The target is a PaaI family thioesterase from Thermoanaerobacterales, possibly a single domain of the protein. The site combines a helical stretch, strands bearing both hydrophobic and charged side chains, and neighboring loops. The binder is an antibody Fv, numbered sequentially along each chain; its residues are marked VH or VL, and unmarked residues belong to the target. Every structure and effect here is predicted, and none rests on a binding measurement.

Target sequence: MVIGKTGDVSDFNEILSKAVQAPFNKKLDIKIINVQKGSVELELDTNRDLANGLGIVHGGVTASLCDSAMGFAAMTLGVFPVTVEMKLNFLSPGSIGDRLIAKGKIIKEGKTLIIADGEVYSGNKLIAKSLGTYFAQKTKSDIPSQDIN

Starting design: VH: DVQLQESGPSLVKPSQTLSLTCSVTGDSIIILAWSWIRKFPGNRLEYMGYVYPFSPPVYNPSLKSRISITRDTSKNQYYLDLNSVTTEDTATYYCANYRGEYWGQGTLVTVSA VL: DIVLTQSPATLSVTPGNSVSLSCRASQSVKEYLHWYQQKSHESPRLLIKYANERLSGIPSRFSGSGSGTDFTLSINSVETEDFGMYFCQQDRSRRYTFGGGTKLEIK

Predicted starting complex, target first:
């Protein structure tokens, strides 16, 4: 699957550009490092501000990155996804100072619901695995006003 | 699919600014990060820096006062400016994507009077 | 800066034989160590990322191992197209650095 062809620069790139610059994603300094139709990789550097009480990467950080990766993957389908649910299993702790990489991949594209697979790595170690369901809004007018915020 | 091509002068005089262009096809500079790397005579590679659209460019500290990496999203191009060059800046200059998976062919720039 | 020391500087080998190239880091880079090949008059080519993950299209005779400070690139049954320079590179630090390279040449 080829993504980011020069002739289609405005397809999902504009949507992803806005999404990665959303306040929460900017706060975490999330970086898009690979994009294909139905698949996205995001990168996040960890520091002490992202630690939990035990000094390891907060589970919420890992979950947030994973949710973003799956949602961004859905955006490559030309929709505005809203998280309906996600289940995430924490398989190993992330170490502060590590660079987290989340990989989001679309498993099933339905008319209303999109199912995505999510994985988060610390270095080359899988630290979390997820399955997520996203509501597929086709245009901005399909997004309730409170969701835009 | 993804292709990068460097262009610019092959000869630059000392004290001038070396300016190079990287043209990218098959991928986007609107949402991804892009790098400059150079190879000196003697096969030493030096990472110069990268540009990412949503944060300030990241530069090799040894070049920070002389280097500028910028982009033009309308042309899907990004640029290297290296100020105040000396003969020690003679090298083959490469553009590459951030992860180092795709490289341009390289352009030899000689700094000589 | 994190210094990457590659050894040997030059490695002469007869095609068909196997070789190992070493990269040692001045401090731990965990798994953030990558291997590049550069043949004469060509651009660098990424072979292995994160110490042991071979990129798509790279022959299976190439493999990487190690973590922390000691890393190895192995080439089983060297072929004539494999001759050239090999560089390790780390991105554990945002001050990315390359090793000095190992030249693989025909014996």
């Amino acid at each position: 699957m080829v993504i980011g062809k020069t002739g289609d620069v405005s397809d999902f790139n504009e949507i992803l550009s806005k999404a990665v610059q959303a306040p929460f994603n900017k706060k975490l300094d999330i970086k898009i490092i690979n994009v294909q139709k139905g698949s996205v990789e995001l990168e996040l550097d960890t520091n002490r501000d992202l630690a939990n009480g035990l000094g390891i990467v907060h589970g919420g950080v890992t979950a947030s990155l994973c949710d973003s990766a799956m949602g961004f993957a859905a955006m490559t389908l030309g929709v505005f996804p809203v998280t309906v649910e996600m289940k995430l299993n924490f398989l190993s702790p992330g170490s502060i100072g590590d660079r987290l990489i989340a990989k989001g991949k679309i498993i099933k594209e339905g008319k209303t619901l999109i199912i995505a697979d999510g994985e988060v790595y610390s270095g080359n170690k899988l630290i979390a695995k997820s399955l997520g369901t996203y509501f597929a809004q086709k245009t901005k007018s399909d997004i309730p006003s409170q969701d835009i915020n | 699919d993804v292709q990068l091509q460097e262009s610019g002068p092959s000869l630059v005089k000392p004290s001038q600014t070396l300016s190079l262009t990287c043209s990218v096809t098959g991928d986007s500079i609107i949402i991804l990060a892009w790098s400059w790397i150079r190879k000196f005579p003697g096969n030493r590679l030096e990472y110069m820096g990268y540009v990412y659209p949503f944060s300030p460019p990241v530069y090799n500290p040894s070049l920070k006062s002389r280097i500028s990496i910028t982009r033009d999203t309308s042309k899907n191009q990004y640029y290297l400016d290296l100020n105040s060059v000396t003969t020690e800046d003679t090298a083959t200059y490469y553009c590459a994507n951030y992860r180092g998976e795709y490289w341009g062919q390289g352009t030899l720039v000689t700094v000589s009077a | 800066d994190i210094v990457l020391t590659q050894s040997p500087a030059t490695l002469s080998v007869t095609p068909g034989n196997s070789v190992s190239l070493s990269c040692r880091a001045s401090q731990s880079v965990k798994e953030y160590l990558h291997w590049y090949q550069q043949k004469s008059h060509e651009s660098p080519r990424l072979l292995i990322k994160y110490a042991n993950e071979r990129l798509s299209g790279i022959p299976s005779r190439f493999s990487g191992s190690g973590s922390g400070t000691d890393f190895t690139l192995s080439i089983n049954s060297v072929e004539t197209e494999d001759f050239g320079m090999y560089f390790c590179q780390q991105d554990r630090s945002r001050r990315y650095t390359f090793g000095g390279g190992t030249k693989l040449e025909i014996k």

Each mutant is built on, and compared with, the incumbent, the best design so far.

## Mutant 1

VH Arg99Asn + VL Glu31Arg decreases predicted affinity sharply. In the starting design, VH Arg99 lies against Ile33 and forms a salt bridge with Glu41, while VL Glu31 rests on Asn124. Asparagine cannot keep that bridge, but the mutant has no reliable pose, so the cause is uncertain.

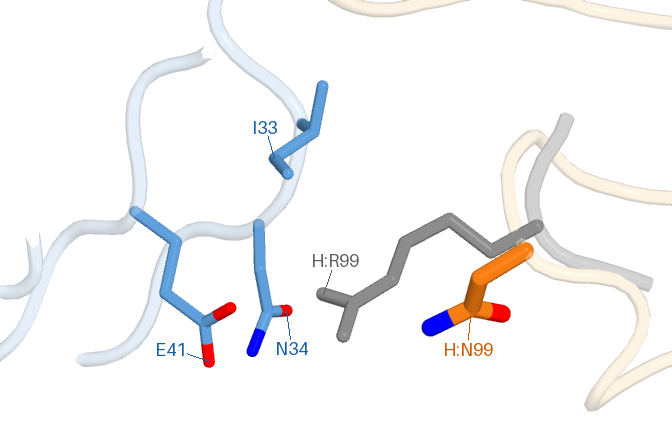
VH Arg99Asn overlaid on the incumbent's pose near Ile33 and Glu41, with the old side chain gray, the new one orange and target residues blue. Throughout, dashed lines are the polar contacts of just the one model drawn; the description keeps to bonds found in a majority of the models.

## Mutant 2

VH Tyr98Phe + VL Asp91Glu comes out behind in the prediction. Without its hydroxyl, VH Phe98 loses the hydrogen bond to Glu43, and its packing on Lys31 and Ile33 also disappears. VL Glu91 keeps the salt bridge to Arg99 but brings its negative charge near Glu43. Either change could make that acid less comfortable.

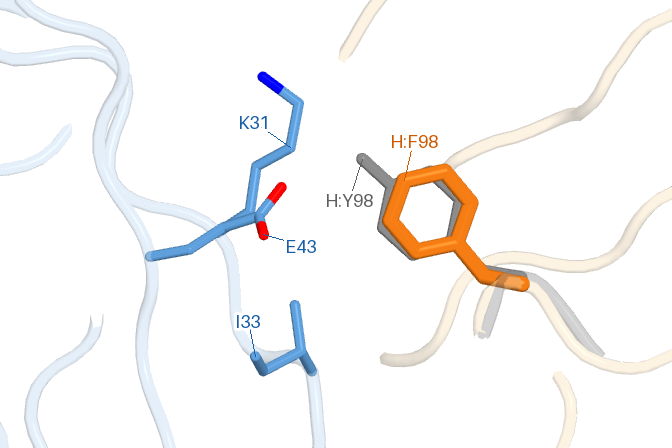
VH Tyr98Phe beside Lys31, Ile33 and Glu43.

## Mutant 3

VH Ile30Thr + VL Tyr32Thr increases predicted affinity and becomes the incumbent. VL Tyr32 had hydrogen-bonded to the backbone of Arg99 and Gly123; threonine only grazes Gly123. VH Thr30 brushes Val9 and residues 34 to 36, where isoleucine had no steady contact.

The pose shifts. VH Ser28 and VH Ile31 release Asn13, and VH Ile31 trades Leu16 for Val9. New backbone-to-backbone hydrogen bonds join VH Ile31 to Val35 and VH Ala33 to Ile33. This pairing with the target's strand plausibly outweighs the losses, though neither mutation can be credited alone.

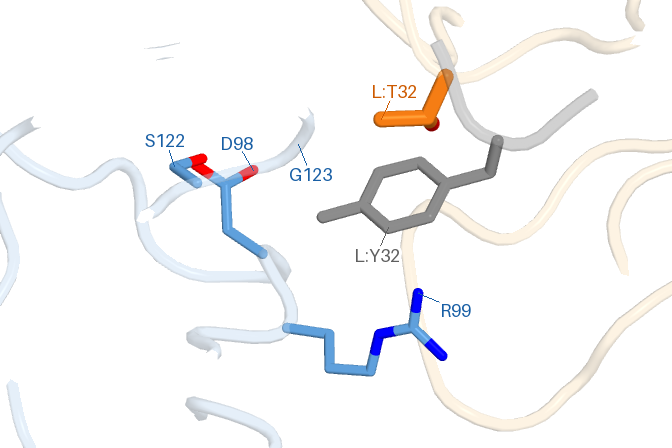
VL Tyr32Thr beside Arg99 and Gly123.

## Mutant 4

The calculation strongly disfavors VH Pro53Trp + VL Ser93His. VH Pro53 sits against Ile32, whereas VL Ser93 only skims the target. Tryptophan may be too bulky for the proline's place, but no dependable pose emerges to test this.

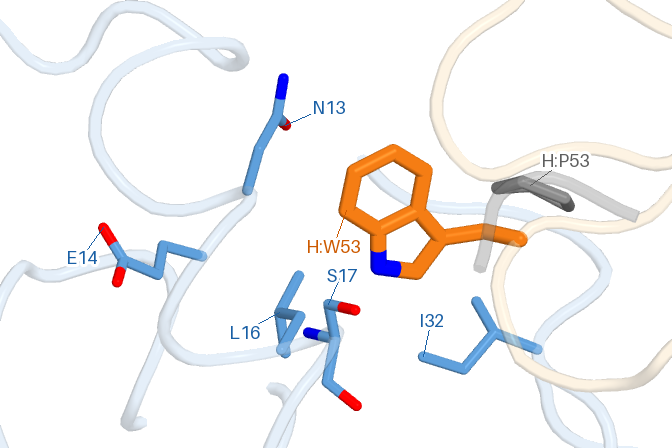
VH Pro53Trp overlaid on the incumbent's pose near Leu16, Ser17 and Ile32.

## Mutant 5

With VH Arg99Leu + VL Tyr50Arg, predicted affinity decreases steeply. VH Leu99 contacts Ile33 and Asn34 but forfeits the salt bridge to Glu41. VL Arg50 adds hydrogen bonds to Asn124, yet places a positive charge near Lys103. The pose moves and both new backbone bonds to the strand vanish, losses that the added contacts apparently cannot repay.

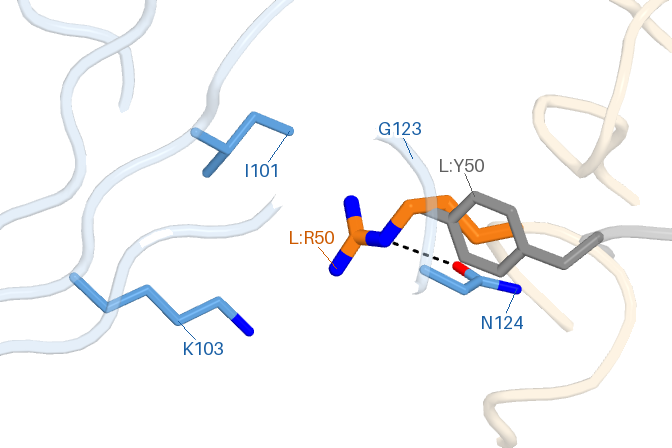
VL Tyr50Arg beside Ile101, Lys103 and Asn124.

## Mutant 6

VH Ile29Leu + VH Phe54Ile is disfavored by the calculation. VH Leu29 leaves Val9 for Lys5. VH Ile54 retains Leu16, Ser17 and Ile32, but loses the phenylalanine's contact with Asn13 and the backbone hydrogen bond to Gln21. Despite gains nearby, a branched side chain may cover the helix less well than a ring.

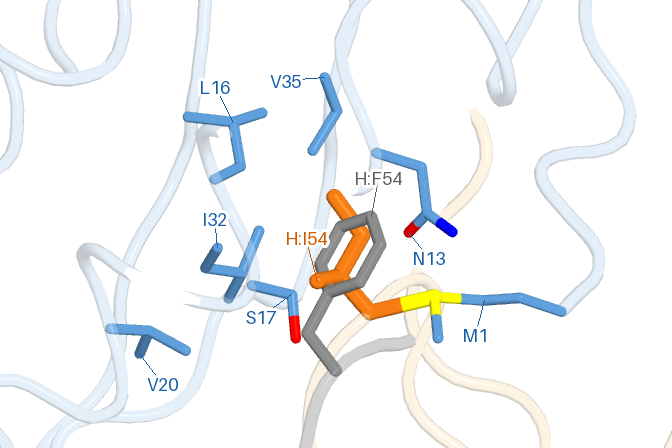
VH Phe54Ile beside Asn13, Leu16, Ser17 and Ile32.

## Mutant 7

VH Tyr52Lys + VL Tyr96Arg falls far behind in the prediction. VH Tyr52 lies over Lys31 and Ile33 and hydrogen-bonds to Glu43; VL Tyr96 hydrogen-bonds to Arg99. Both replacements could put positive charge beside a basic residue, although the pose is too uncertain to confirm repulsion.

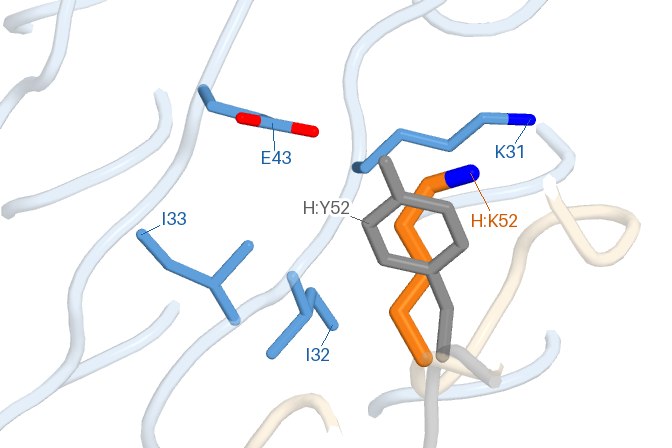
VH Tyr52Lys overlaid on the incumbent's pose near Lys31, Ile33 and Glu43.

## Mutant 8

For VH Pro53Val + VL Glu31Gln, predicted affinity decreases greatly, and no trustworthy pose is found. Valine gives up the ring that restrains the loop at Ile32, while VL Glu31 hardly reaches Asn124. These modest contacts do not explain so large a loss.

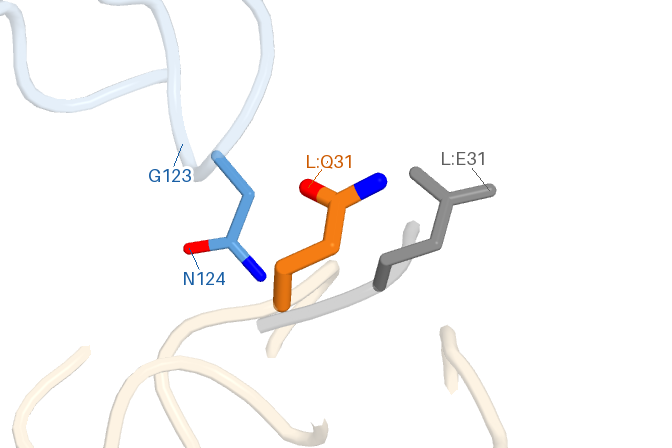
VL Glu31Gln near Gly123 and Asn124.

## Mutant 9

VL Asp91Gln + VL Tyr96Val is heavily disfavored by the calculation. Both original residues hold Arg99, one by a salt bridge and the other by a hydrogen bond and packing. Removing the charge and the aromatic hydroxyl together probably leaves that arginine poorly partnered, though the mutant cannot be placed reliably.

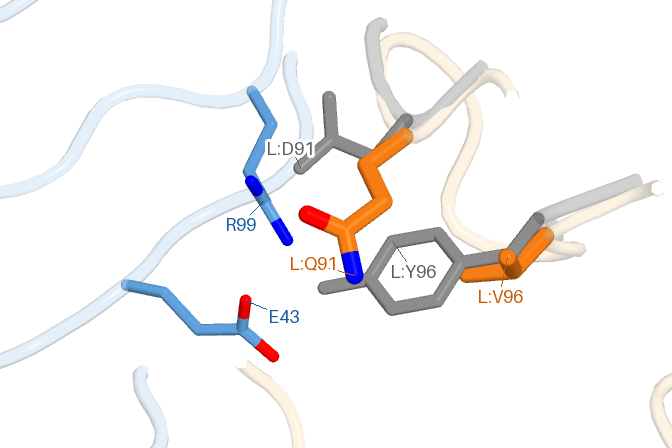
VL Asp91Gln + VL Tyr96Val overlaid on the incumbent's pose near Glu43 and Arg99.

## Mutant 10

VH Ser28Gly + VH Ile29Val comes out ahead in the prediction and takes over as incumbent. VH Val29 keeps the contact with Val9, and VH Gly28 lightly touches Thr6 and Gln36, where serine had no steady partner. Smaller residues may let the loop settle more easily, but the contacts change too little to show why.

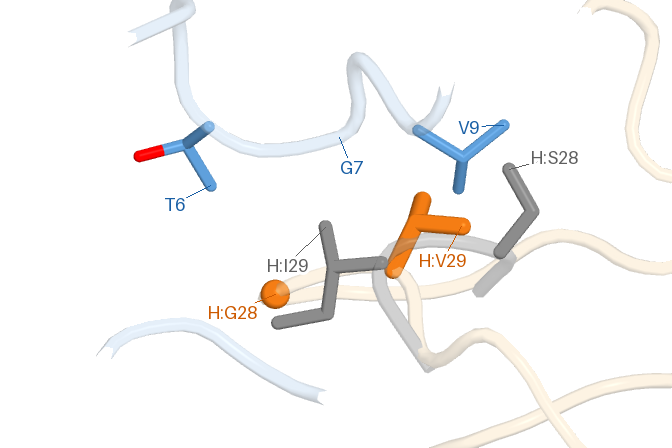
VH Ser28Gly + VH Ile29Val beside Thr6, Gly7 and Val9.

## Mutant 11

Predicted affinity decreases with VH Leu32Val + VH Pro53Val. VH Val32 touches the strand from Ile32 to Val35, where leucine rested only on Asn34. However, VH Val53 leaves Ile32, VH Thr30 loses Gln36, and VH Ile31 loses Val9. Broader contact at one position seems to come at its neighbors' expense.

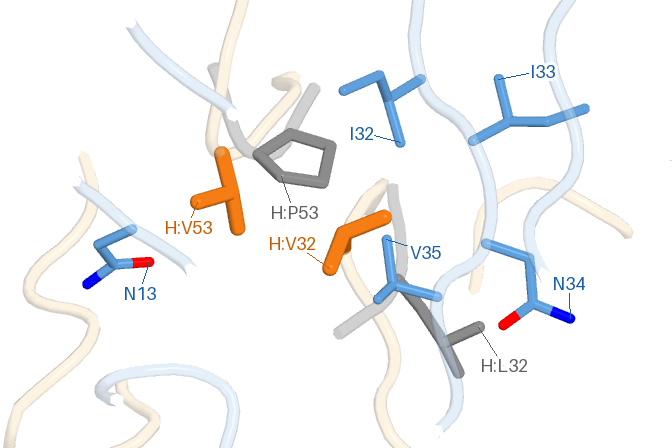
VH Leu32Val + VH Pro53Val beside Asn13 and the strand from Ile32 to Val35.

## Mutant 12

The prediction puts VH Phe54Ala + VL Glu31Gln behind. Alanine reaches only Gln21, abandoning Asn13, Leu16, Ser17 and Ile32, and VH Ile31 loses Val9 and its backbone bond to Val35. VL Gln31 remains as marginal as the glutamate, so the missing ring is the likelier cause.

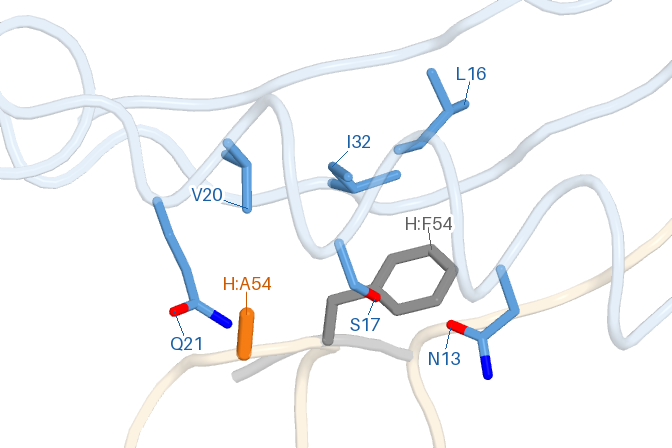
VH Phe54Ala beside Leu16, Ser17, Gln21 and Ile32.

## Mutant 13

VH Tyr52Arg + VL Arg94Leu brings a large decrease in predicted affinity, with no credible pose. Leucine cannot replace the salt bridges from VL Arg94 to Glu43 and Asp45. As in mutant 7, a cation also displaces the tyrosine beside Lys31, so either mutation could be responsible.

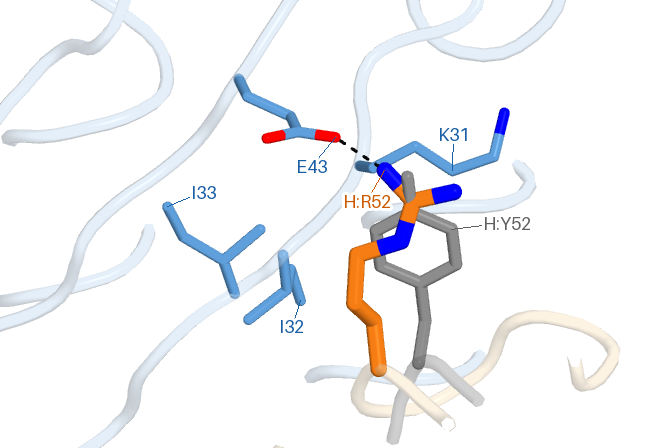
VH Tyr52Arg near Lys31, Ile33 and Glu43.

## Mutant 14

The calculation disfavors VH Tyr52Leu + VL Thr32Tyr. VH Leu52 still covers Lys31 and Ile33 but offers Glu43 no hydrogen bond. The restored VL Tyr32 regains its bonds to the backbone of Arg99 and Gly123, while VH Ala33 loses its bond to Ile33. The tyrosine's grip may compete with strand pairing, though it is not tested alone.

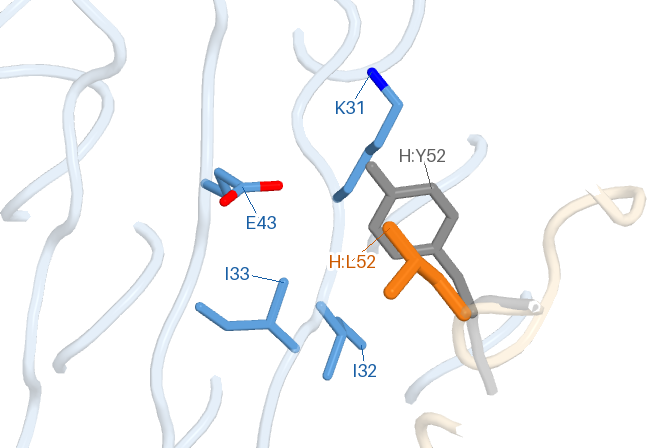
VH Tyr52Leu beside Lys31, Ile33 and Glu43.

## Mutant 15

VH Pro53Gly + VH Tyr98Arg ends up far behind in the prediction. VH Arg98 forms a salt bridge with Glu43, but gives up the packing on Ile33 and approaches the like-charged Arg99. VH Gly53 scarcely reaches Ile32, and the backbone bonds to the strand rearrange. A new salt bridge evidently does not guarantee a gain.

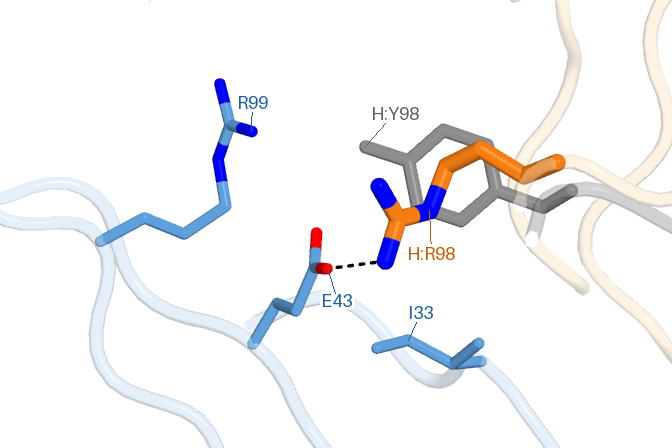
VH Tyr98Arg beside Ile33, Glu43 and Arg99.

## Mutant 16

VL Lys30Asn + VL Arg94Tyr decreases predicted affinity by a wide margin. VL Asn30 reduces a salt bridge with Asp98 to a hydrogen bond, and VL Tyr94 loses the bridges to Glu43 and Asp45. These acids appear to need positive partners, even though VL Arg94 sits close to Arg99.

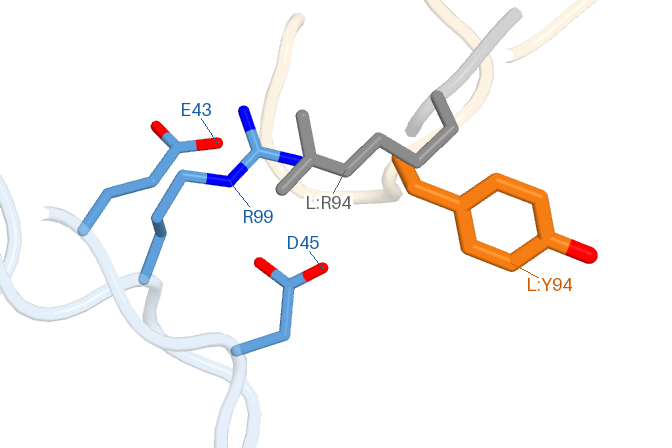
VL Arg94Tyr beside Glu43, Asp45 and Arg99.

## Mutant 17

VH Phe54Tyr + VH Ser55Gly leaves predicted affinity essentially unchanged, and the incumbent stays. VH Tyr54 preserves the ring's packing and hydrogen-bonds to Asn13, though the backbone bond to Gln21 goes. VH Gly55 loses Lys31, which VH Pro56 picks up. Gains and losses seem to balance.

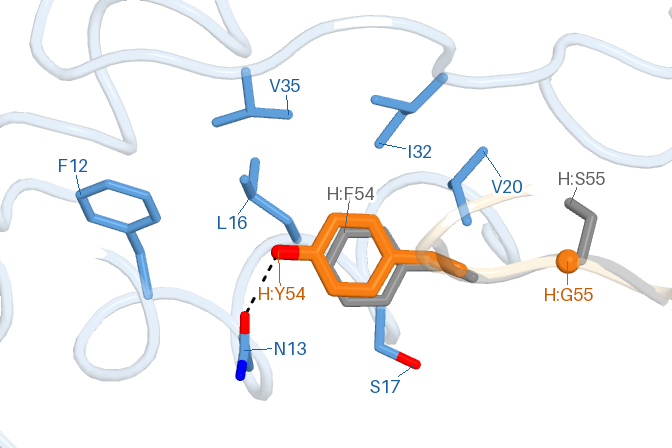
VH Phe54Tyr + VH Ser55Gly near Asn13, Leu16, Ser17 and Ile32.

## What the target asks of a binder

Mutant 10 is the best design overall, with a confidently modelled interface and higher predicted affinity than the start. It carries VH Ser28Gly + VH Ile29Val + VH Ile30Thr + VL Tyr32Thr.

Final design: VH: DVQLQESGPSLVKPSQTLSLTCSVTGDGVTILAWSWIRKFPGNRLEYMGYVYPFSPPVYNPSLKSRISITRDTSKNQYYLDLNSVTTEDTATYYCANYRGEYWGQGTLVTVSA VL: DIVLTQSPATLSVTPGNSVSLSCRASQSVKETLHWYQQKSHESPRLLIKYANERLSGIPSRFSGSGSGTDFTLSINSVETEDFGMYFCQQDRSRRYTFGGGTKLEIK

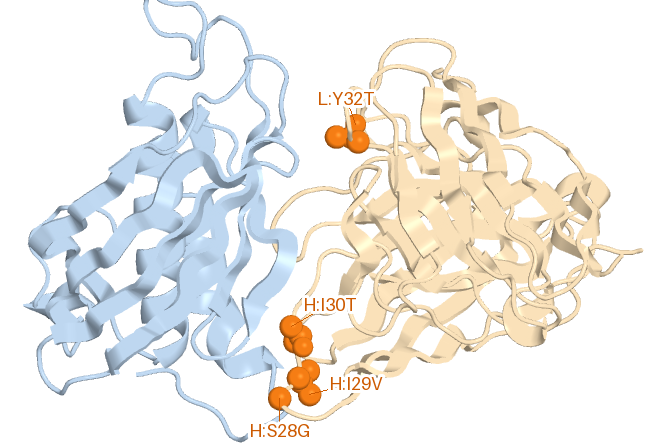
The whole final complex, with the target pale blue, the binder pale orange and side chains that differ from the start as orange spheres.

Because mutations come in pairs, the preferences at single positions are inferences. The predictions favor backbone pairing of VH Ile31 and VH Ala33 with the strand at Val35 and Ile33, accompanied by small residues at VH 28 to 30 and VL 32. They favor proline at VH 53 against Ile32, and an aromatic ring at VH 54 over Leu16 and Ser17. Tyrosines at VH 52 and VH 98 suit a surface that needs both packing on Ile33 and hydrogen bonds to Glu43.

Among charged contacts, the predictions favor VH Arg99 for Glu41, VL Arg94 for Glu43 and Asp45, and VL Lys30 for Asp98, with VL Asp91 and VL Tyr96 holding the target's Arg99. They disfavor removing these partners, replacing the proline or the aromatic ring on the helix, and swapping interface tyrosines for cations near Lys31, Arg99 or Lys103.